Researcher: Which surface does this nanobody cover on its target, a CoA-binding protein from the FCB group?

Target sequence: MEIQQAITTFLSAPAFAVAGASKNRSKYGNKILRCYLQNGRTAFPINPGCSDVEGHKCYTSISALPEPIESLSIITSPDVTARVVEEAIKSCVRNIWMQPGATHAGAIQRAEDAGLNVISGGPCVLVVLGYQEEA

Starting nanobody: QVQLVESGGGLVQAGDSLRLSCAASGRTSSLYFMGWFRQAPGKERERVASILLDRGLTDYADSVKGRFTISRDNAKRTLYLQMNTLKPEDTAVYYCAAVSRRGKHYWGQGTQVTVSS

This is the structural model for those sequences.
């Protein structure tokens, strides 16, 4: 019940940001962006190393986004996750979903202490939204 | 419902200061985030400064750090942006934005700031 409520809350946002977005279609950062797009969701890719991902402008950070974003998907290495979470805590982000492999125990604690809704430890948005690679 | 109305924009010279105001009305007690965004002609809207209302935690775009200060007067339900040492690059329409705990987004209509050299 608690994890399902956290997922429902995360997905209720009008738009999403994807930290760790990638131009490489074999990487989860690309698949997760495409997953949101397949499901008719507005999503903003974040990667300081890219100018666009799948035809969408790619932003350097949460603070560079052109509008407030409440729900953030994180698909980065654990050290980057920790830095991204510190930025998220200062923003209007209220919901964080750390994909498998992006988990950082200290970052989870920091985000929870700041009152954020945190999804980690196994759930994958690709499964929840029914991602289709060939769609 | 929340309404946001910006004021205080104008034409000034480089080096001048301006203070923008954003008057909030309606169900403002549900707001947890307020901020200033700006959009220059032909450019995408960008965040300038923000404040988390429950913690008083502020954040600024790198381009304005040390020059701009965001603050709020809770009694007057007004958000301020003090803009010092203005540059021509600061020329834009400035928008007030707010987000409620229920995820509703509110935007003002904007106020023009023009900085001549």
């Amino acid at each position: 019940m608690e994890i399902q409520q956290a997922i429902t809350t995360f997905l209720s946002a009008p738009a999403f940001a994807v930290a760790g977005a990638s131009k490489n279609r074999s990487k989860y950062g690309n698949k997760i962006l495409r997953c949101y797009l397949q499901n008719g969701r507005t999503a903003f890719p974040i990667n300081p190393g890219c100018s666009d991902v799948e035809g969408h402008k790619c932003y350097t950070s949460i603070s560079a986004l052109p509008e407030p974003i409440e729900s953030l998907s994180i698909i980065t290495s654990p050290d980057v996750t920790a830095r991204v979470v510190e930025e998220a805590i200062k923003s209007c982000v209220r919901n964080i979903w750390m994909q498998p492999g992006a988990t950082h125990a200290g970052a989870i604690q920091r985000a929870e202490d700041a009152g954020l809704n945190v999804i980690s430890g196994g759930p994958c948005v690709l499964v929840v939204l029914g991602y289709q690679e060939e769609a | 419902q929340v309404q946001l109305v910006e004021s205080g924009g104008g034409l000034v010279q480089a080096g001048d200061s301006l203070r923008l105001s954003c008057a909030a009305s309606g169900r403002t007690s549900s707001l947890y985030f307020m901020g200033w965004f700006r959009q220059a002609p032909g450019k995408e809207r960008e965040r300038v400064a923000s404040i988390l209302l429950d913690r008083g935690l502020t954040d600024y775009a790198d381009s304005v750090k040390g020059r701009f200060t965001i603050s709020r007067d809770n009694a007057k339900r007004t958000l301020y942006l003090q803009m010092n040492t203005l540059k021509p690059e600061d020329t834009a329409v400035y928008y007030c934005a707010a987000v409620s705990r229920r995820g509703k987004h509110y935007w003002g209509q904007g106020t023009q700031v023009t900085v001549s050299s």

Modeller: Mostly loops, with Pro66, Glu67, Pro68 and Glu70 on one side and Cys92 and Arg94, just past the helical Lys90, on the other. The binder's CDRs cover much of this, while its framework lies against target residues 66 to 68 and reaches Lys57 and Tyr59. Numbering runs sequentially along each chain, not by an antibody scheme. Every structure and outcome here is computed rather than measured.

Researcher: The first step combines p.Tyr32Leu and p.Phe33Arg in CDR1 with p.His105Leu in CDR3. How does it bind compared with the starting design?

Modeller: Far more weakly, the prediction says. Binder Tyr32 originally hydrogen-bonds to the backbone of target Cys92, Phe33 rests on target Pro68 and Cys92, and His105 hydrogen-bonds to target Glu70. The variant has no reliable placement, so no single mutation can be blamed. The starting design stays.

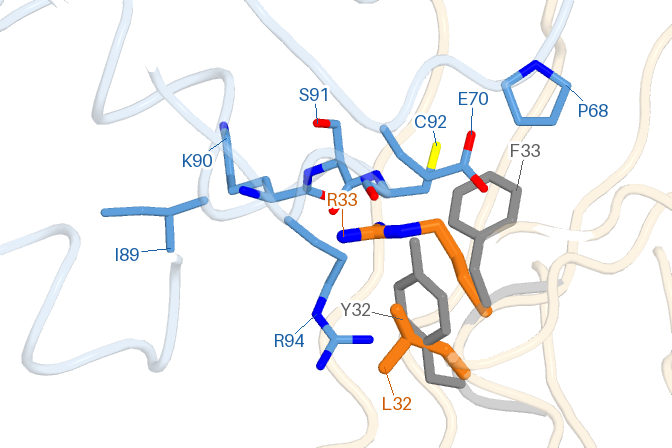
Binder p.Phe33Arg and p.Tyr32Leu overlaid on the earlier pose near target Pro68, Cys92 and Arg94, with old side chains gray, new ones orange and target residues blue. Here and below, any dashes link polar atoms that lie close in one sampled model; only those that persist from model to model count as bonds in the text.

Researcher: What's the binding outcome of p.Tyr32Asp alone?

Modeller: A predicted reduction. Aspartate forms a salt bridge with target Arg94, but gives up the tyrosine's packing against Cys92 and Arg94 and its backbone hydrogen bond. The charge pair apparently cannot repay that loss.

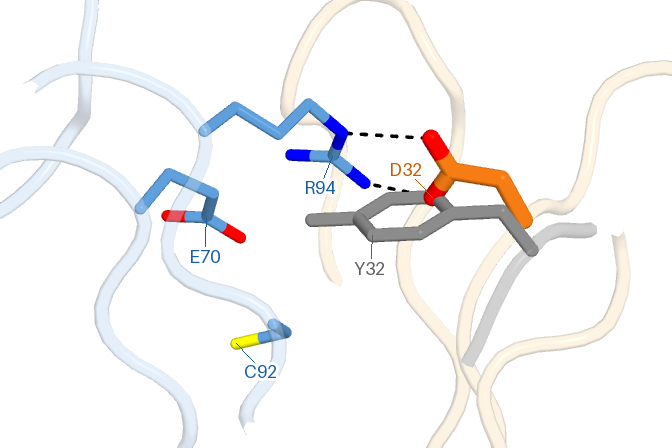
Binder p.Tyr32Asp beside target Glu70, Cys92 and Arg94.

Researcher: Should p.Ser30Asp, p.Leu57Ile and p.His105Arg go into affinity maturation?

Modeller: No; they are predicted to undermine binding severely. Binder Ser30 in CDR1 has no lasting contact, Leu57 in CDR2 leans on target Lys90, and His105 sits against target Pro14, Pro68 and Glu70. Arginine might seem a natural partner for that glutamate, but the variant finds no dependable pose to show one.

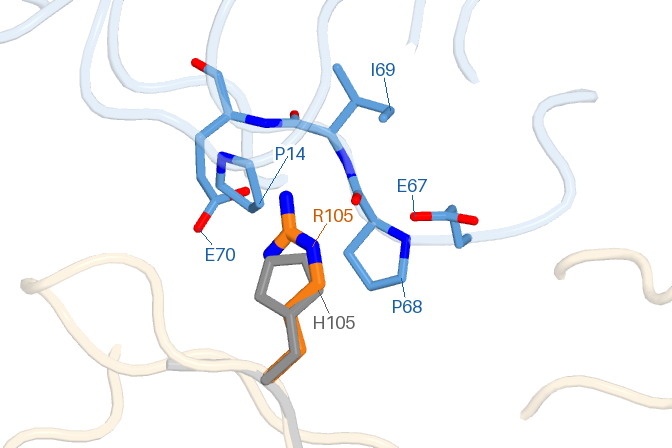
Binder p.His105Arg overlaid on the earlier pose near target Pro14, Pro68 and Glu70.

Researcher: If p.Phe33Trp were adopted, would it be worth keeping?

Modeller: No, predicted binding declines sharply. Binder Phe33 touches both target Pro68 and Cys92, linking the two loops. With tryptophan the complex cannot be placed with confidence, which suggests that the larger ring system does not fit there.

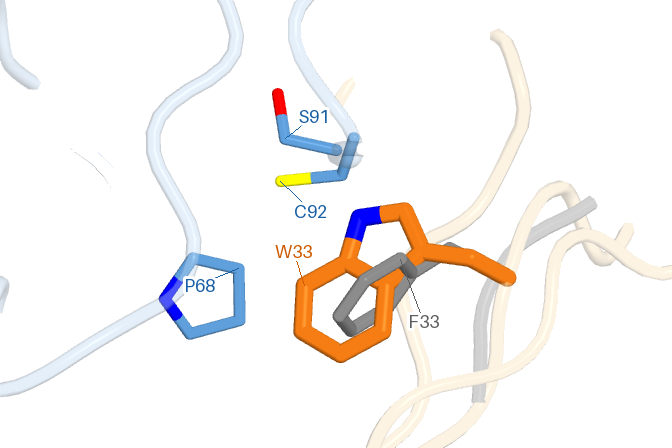
Binder p.Phe33Trp overlaid on the earlier pose near target Pro68, Ser91 and Cys92.

Researcher: Would p.Leu57Gly make a stronger or a weaker candidate?

Modeller: Stronger, by the prediction, and it becomes the running best. The leucine lies against target Lys90, whereas glycine makes no persistent contact, so the contacts don't explain the gain. Glycine permits backbone angles that other residues resist, and may let CDR2 settle more comfortably.

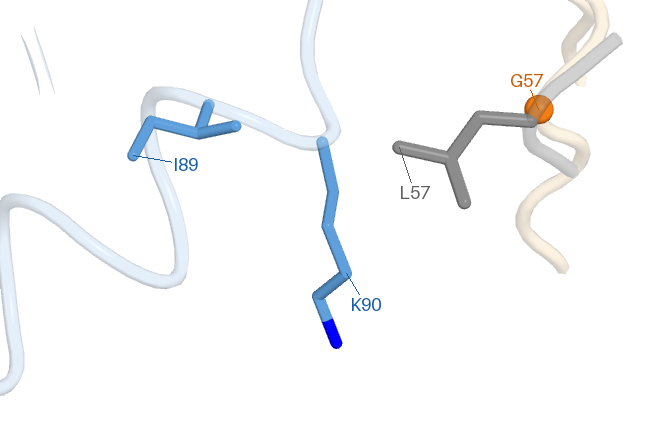
Binder p.Leu57Gly near target Ile89 and Lys90.

Researcher: How does a variant with p.Arg55Ser, p.Arg101Ile and p.His105Phe stack up against the running best?

Modeller: Far behind it in predicted binding. Beforehand, binder Arg55 in CDR2 rests on target Ala114, Arg101 in CDR3 grazes target Arg94, and His105 hydrogen-bonds to target Glu70. Phenylalanine keeps a ring but cannot make that bond. With three changes and no trustworthy pose, the cause stays open.

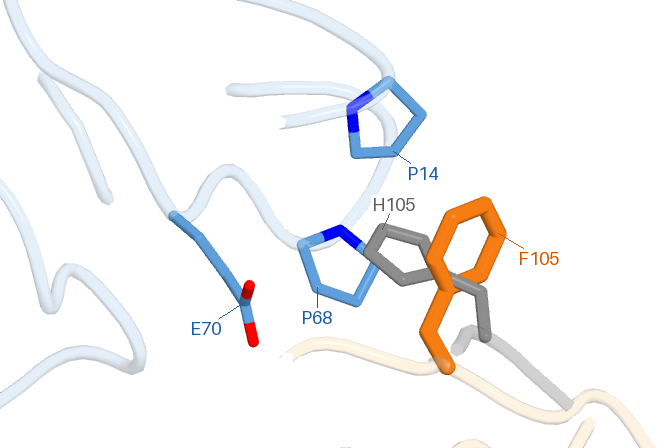
Binder p.His105Phe near target Pro14, Pro68 and Glu70.

Researcher: Describe how p.Tyr32Leu alone binds compared with the running best.

Modeller: It is predicted to bind more weakly. Leucine still touches target Arg94, but loses both the packing and the hydrogen bond at Cys92. Being hydrophobic seems insufficient here; a flat aromatic ring probably spans the two target residues better than a short, branched chain.

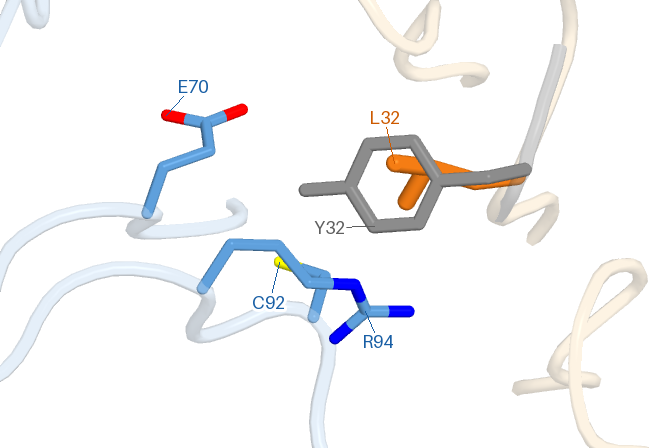
Binder p.Tyr32Leu beside target Glu70, Cys92 and Arg94.

Researcher: What does p.Phe33Ser do to binding?

Modeller: It lowers predicted binding. Serine keeps contact with target Pro68 but not Cys92, and the nanobody adopts a different pose. Since tryptophan also fares poorly, I infer that this position needs a close match in size, enough to bridge the loops without crowding them.

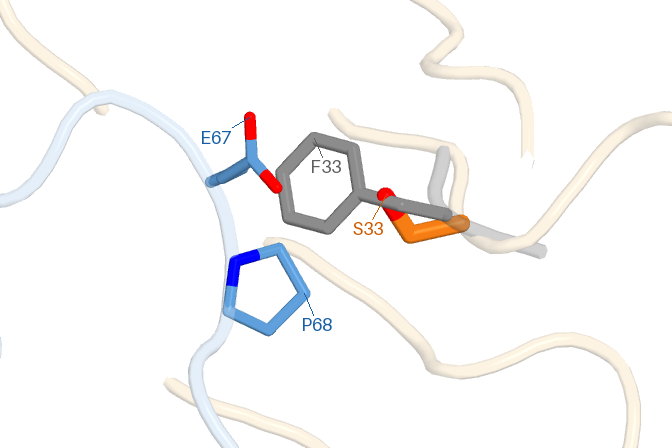
Binder p.Phe33Ser near target Glu67 and Pro68, with the old binder overlaid on the new pose.

Researcher: Do p.Tyr32Met, p.Arg55Lys and p.Gly103Val belong in the maturation round?

Modeller: No; together they are expected to weaken binding greatly. Methionine, like leucine, retains target Arg94 and loses Cys92. Binder Lys55 trades arginine's contact with target Ala114 for a hydrogen bond to the Ile89 backbone, but brings its positive charge near Arg94. In CDR3, Val103 presses on target Pro14 and Glu70, which glycine only brushes. Lost packing and charge repulsion could both contribute.

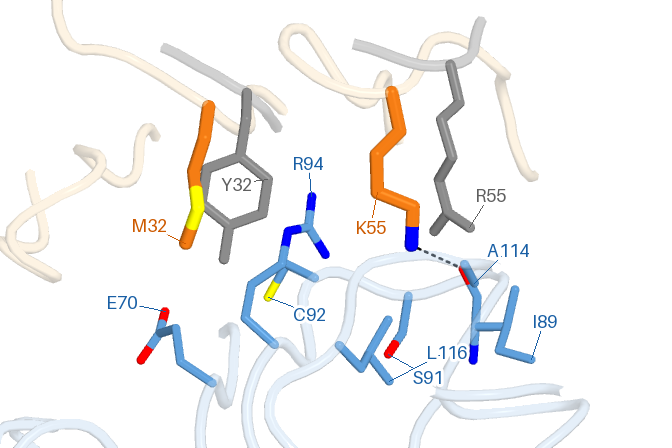
Binder p.Arg55Lys and p.Tyr32Met near target Ile89, Cys92, Arg94 and Ala114.

Researcher: Would p.Tyr32Pro, p.Leu52Ile and p.Arg55Tyr be worth keeping?

Modeller: No, modelled binding drops steeply. The original residues touch target Cys92 and Arg94 from position 32, Lys90 from position 52 in CDR2, and Ala114 from position 55. The variant yields no convincing pose. Proline removes the aromatic ring and constrains the CDR1 backbone, but its share of the loss is unknown.

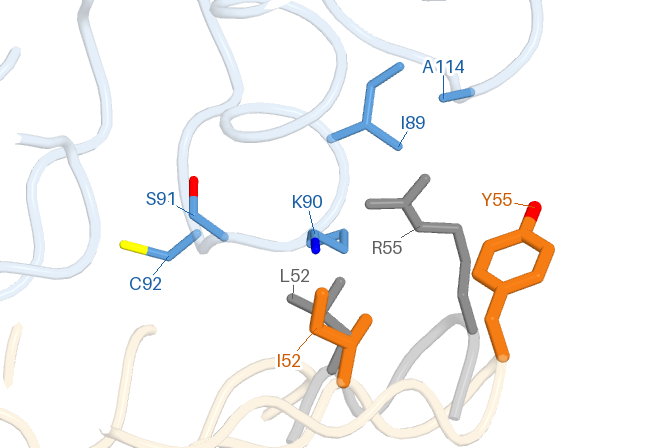
Binder p.Arg55Tyr and p.Leu52Ile overlaid on the earlier pose near target Lys90, Cys92 and Ala114.

Researcher: Is the candidate stronger or weaker with p.Phe33Tyr, p.Leu53Ile and p.His105Arg?

Modeller: Much weaker, as predicted. Binder Tyr33 keeps target Pro68 but loses Cys92, and position 53 in CDR2 makes no steady contact either way. Arg105 forms a salt bridge with target Glu67 in place of histidine's contacts with Pro68 and Glu70. The pose shifts, and the framework suffers: binder Glu44 stops packing against target Tyr59 and Pro66, and Arg47 loses its hydrogen bond to the target Ser63 backbone. One new salt bridge seems poor compensation.

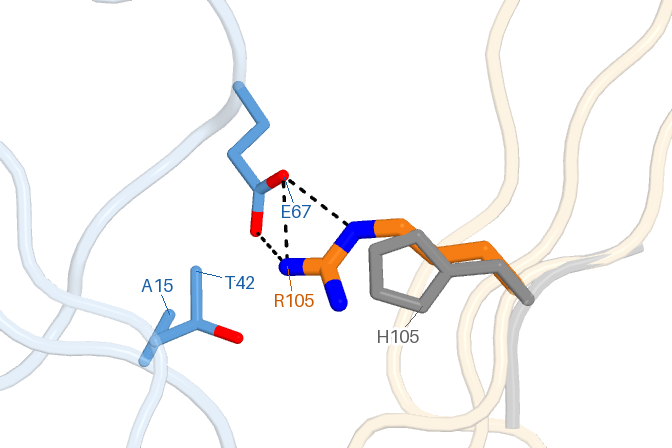
Binder p.His105Arg near target Ala15, Thr42 and Glu67, with the old binder overlaid on the new pose.

Researcher: Where do p.Tyr32Asp, p.Leu52Asn and p.His105Val stand against the running best?

Modeller: A long way behind in the prediction. Binder Asp32 again pairs with target Arg94 and misses Cys92. Asn52 exchanges packing on target Lys90 for a hydrogen bond to the Ser91 backbone, and Val105 keeps Pro68 but loses Glu70. Binder Phe33 and Arg55 pick up target Ser91 and Leu116, respectively, yet these additions apparently matter less than what they replace.

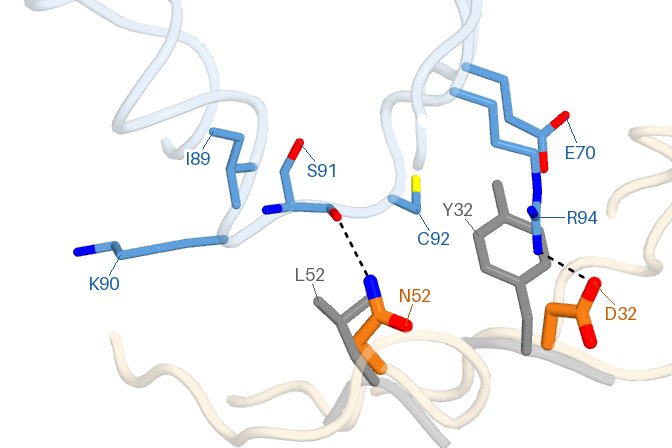
Binder p.Tyr32Asp and p.Leu52Asn near target Lys90, Ser91, Cys92 and Arg94.

Researcher: How does the p.Leu52Tyr variant bind by comparison?

Modeller: Far more weakly than the running best, according to the prediction. Leucine lies against target Lys90, whose long hydrocarbon stem suits a nonpolar neighbour. Tyrosine leaves no credible pose, perhaps because its long, rigid side chain cannot fit beside that helix.

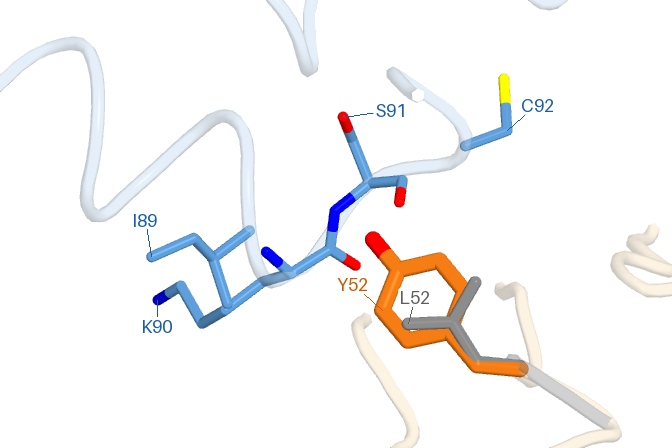
Binder p.Leu52Tyr overlaid on the earlier pose near target Ile89, Lys90, Ser91 and Cys92.

Researcher: What's the outcome of p.Tyr32Phe, p.Asp59Glu and p.Gly103Thr?

Modeller: A predicted improvement, and all three join Gly57 in the running best. Binder Phe32 keeps the packing on target Cys92 and Arg94 without the hydrogen bond, suggesting that the ring matters more than the hydroxyl. In CDR2, the longer Glu59 lies against target Lys90, which aspartate by now only skims. Thr103 contacts target Ala13, where glycine brushed Pro14 and Glu70. The gain comes despite binder Arg101 sitting near the like-charged target Arg94, and it cannot be assigned to any one mutation.

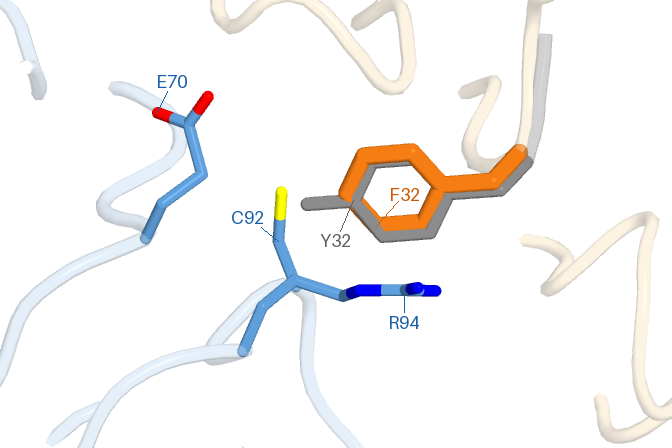
Binder p.Tyr32Phe beside target Glu70, Cys92 and Arg94.

Researcher: Should p.Asp54Tyr, in CDR2, go forward for maturation?

Modeller: No; it is expected to undermine binding. Binder Asp54 forms a salt bridge with target Arg94, while tyrosine finds no stable contact. Binder Arg55 also loses its hydrogen bond to the target Ile89 backbone, and His105 its packing on Glu70, although Arg101 gains a backbone hydrogen bond to Arg94. The aspartate probably helps anchor CDR2 and offsets the positive charges gathered there.

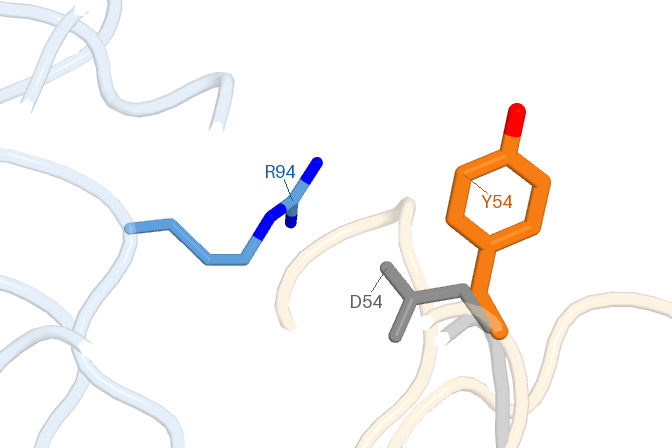
Binder p.Asp54Tyr near target Arg94.

Researcher: If p.Leu52Ile were adopted alone, would it be worth keeping?

Modeller: No, predicted binding declines. Isoleucine branches closer to the backbone, and contacts target Ser91 and Cys92 instead of Lys90. Binder Arg55 also switches a hydrogen bond from the backbone of target Ala114 to that of Val93. Shape seems to matter here, even at equal size and similar hydrophobicity.

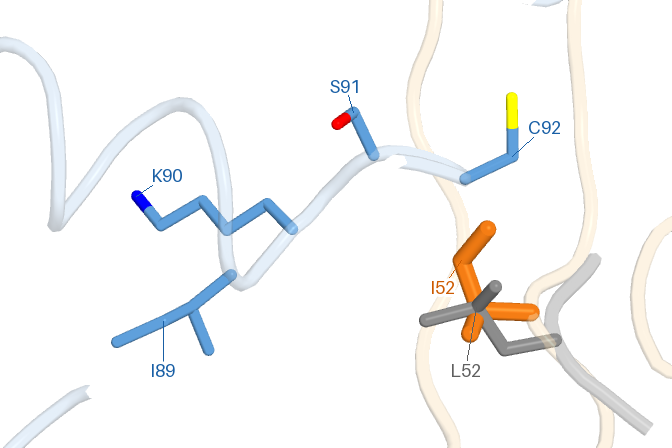
Binder p.Leu52Ile near target Lys90, Ser91 and Cys92.

Researcher: Which design comes out best overall?

Modeller: The one carrying p.Tyr32Phe, p.Leu57Gly, p.Asp59Glu and p.Gly103Thr. It is predicted to bind far better than the start, with a confidently modelled interface.

Final nanobody: QVQLVESGGGLVQAGDSLRLSCAASGRTSSLFFMGWFRQAPGKERERVASILLDRGGTEYADSVKGRFTISRDNAKRTLYLQMNTLKPEDTAVYYCAAVSRRTKHYWGQGTQVTVSS

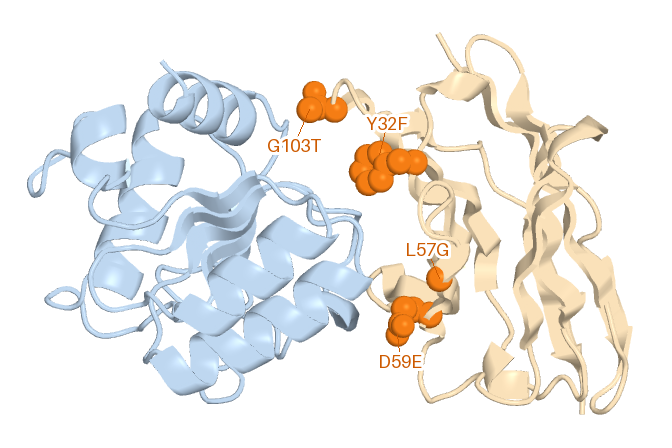
The whole final complex, with the target pale blue, the binder pale orange and the side chains that differ from the start as orange spheres.

Researcher: So what does this target want from a binder?

Modeller: The predictions favor an aromatic ring at binder position 32 against target Cys92 and Arg94, and phenylalanine at 33 bridging Pro68 and Cys92. In CDR2 they favor Leu52 against target Lys90, a negative charge at 54 for Arg94, and glycine at 57. Binder Glu59 and Thr103 are supported only as a set with Phe32. His105, which hydrogen-bonds to target Glu70, looks worth preserving, though it is only ever replaced alongside other mutations.

The favored pose also keeps the framework seated, with binder Phe37 and Trp107 on target Glu67 and Pro68, Arg45 bonded to the Pro66 backbone, and Glu44 engaging Lys57 and Tyr59. The predictions argue against resizing position 33, enlarging or reshaping 52, removing the charge at 54, or trading the ring at 32 for a salt bridge or an aliphatic chain.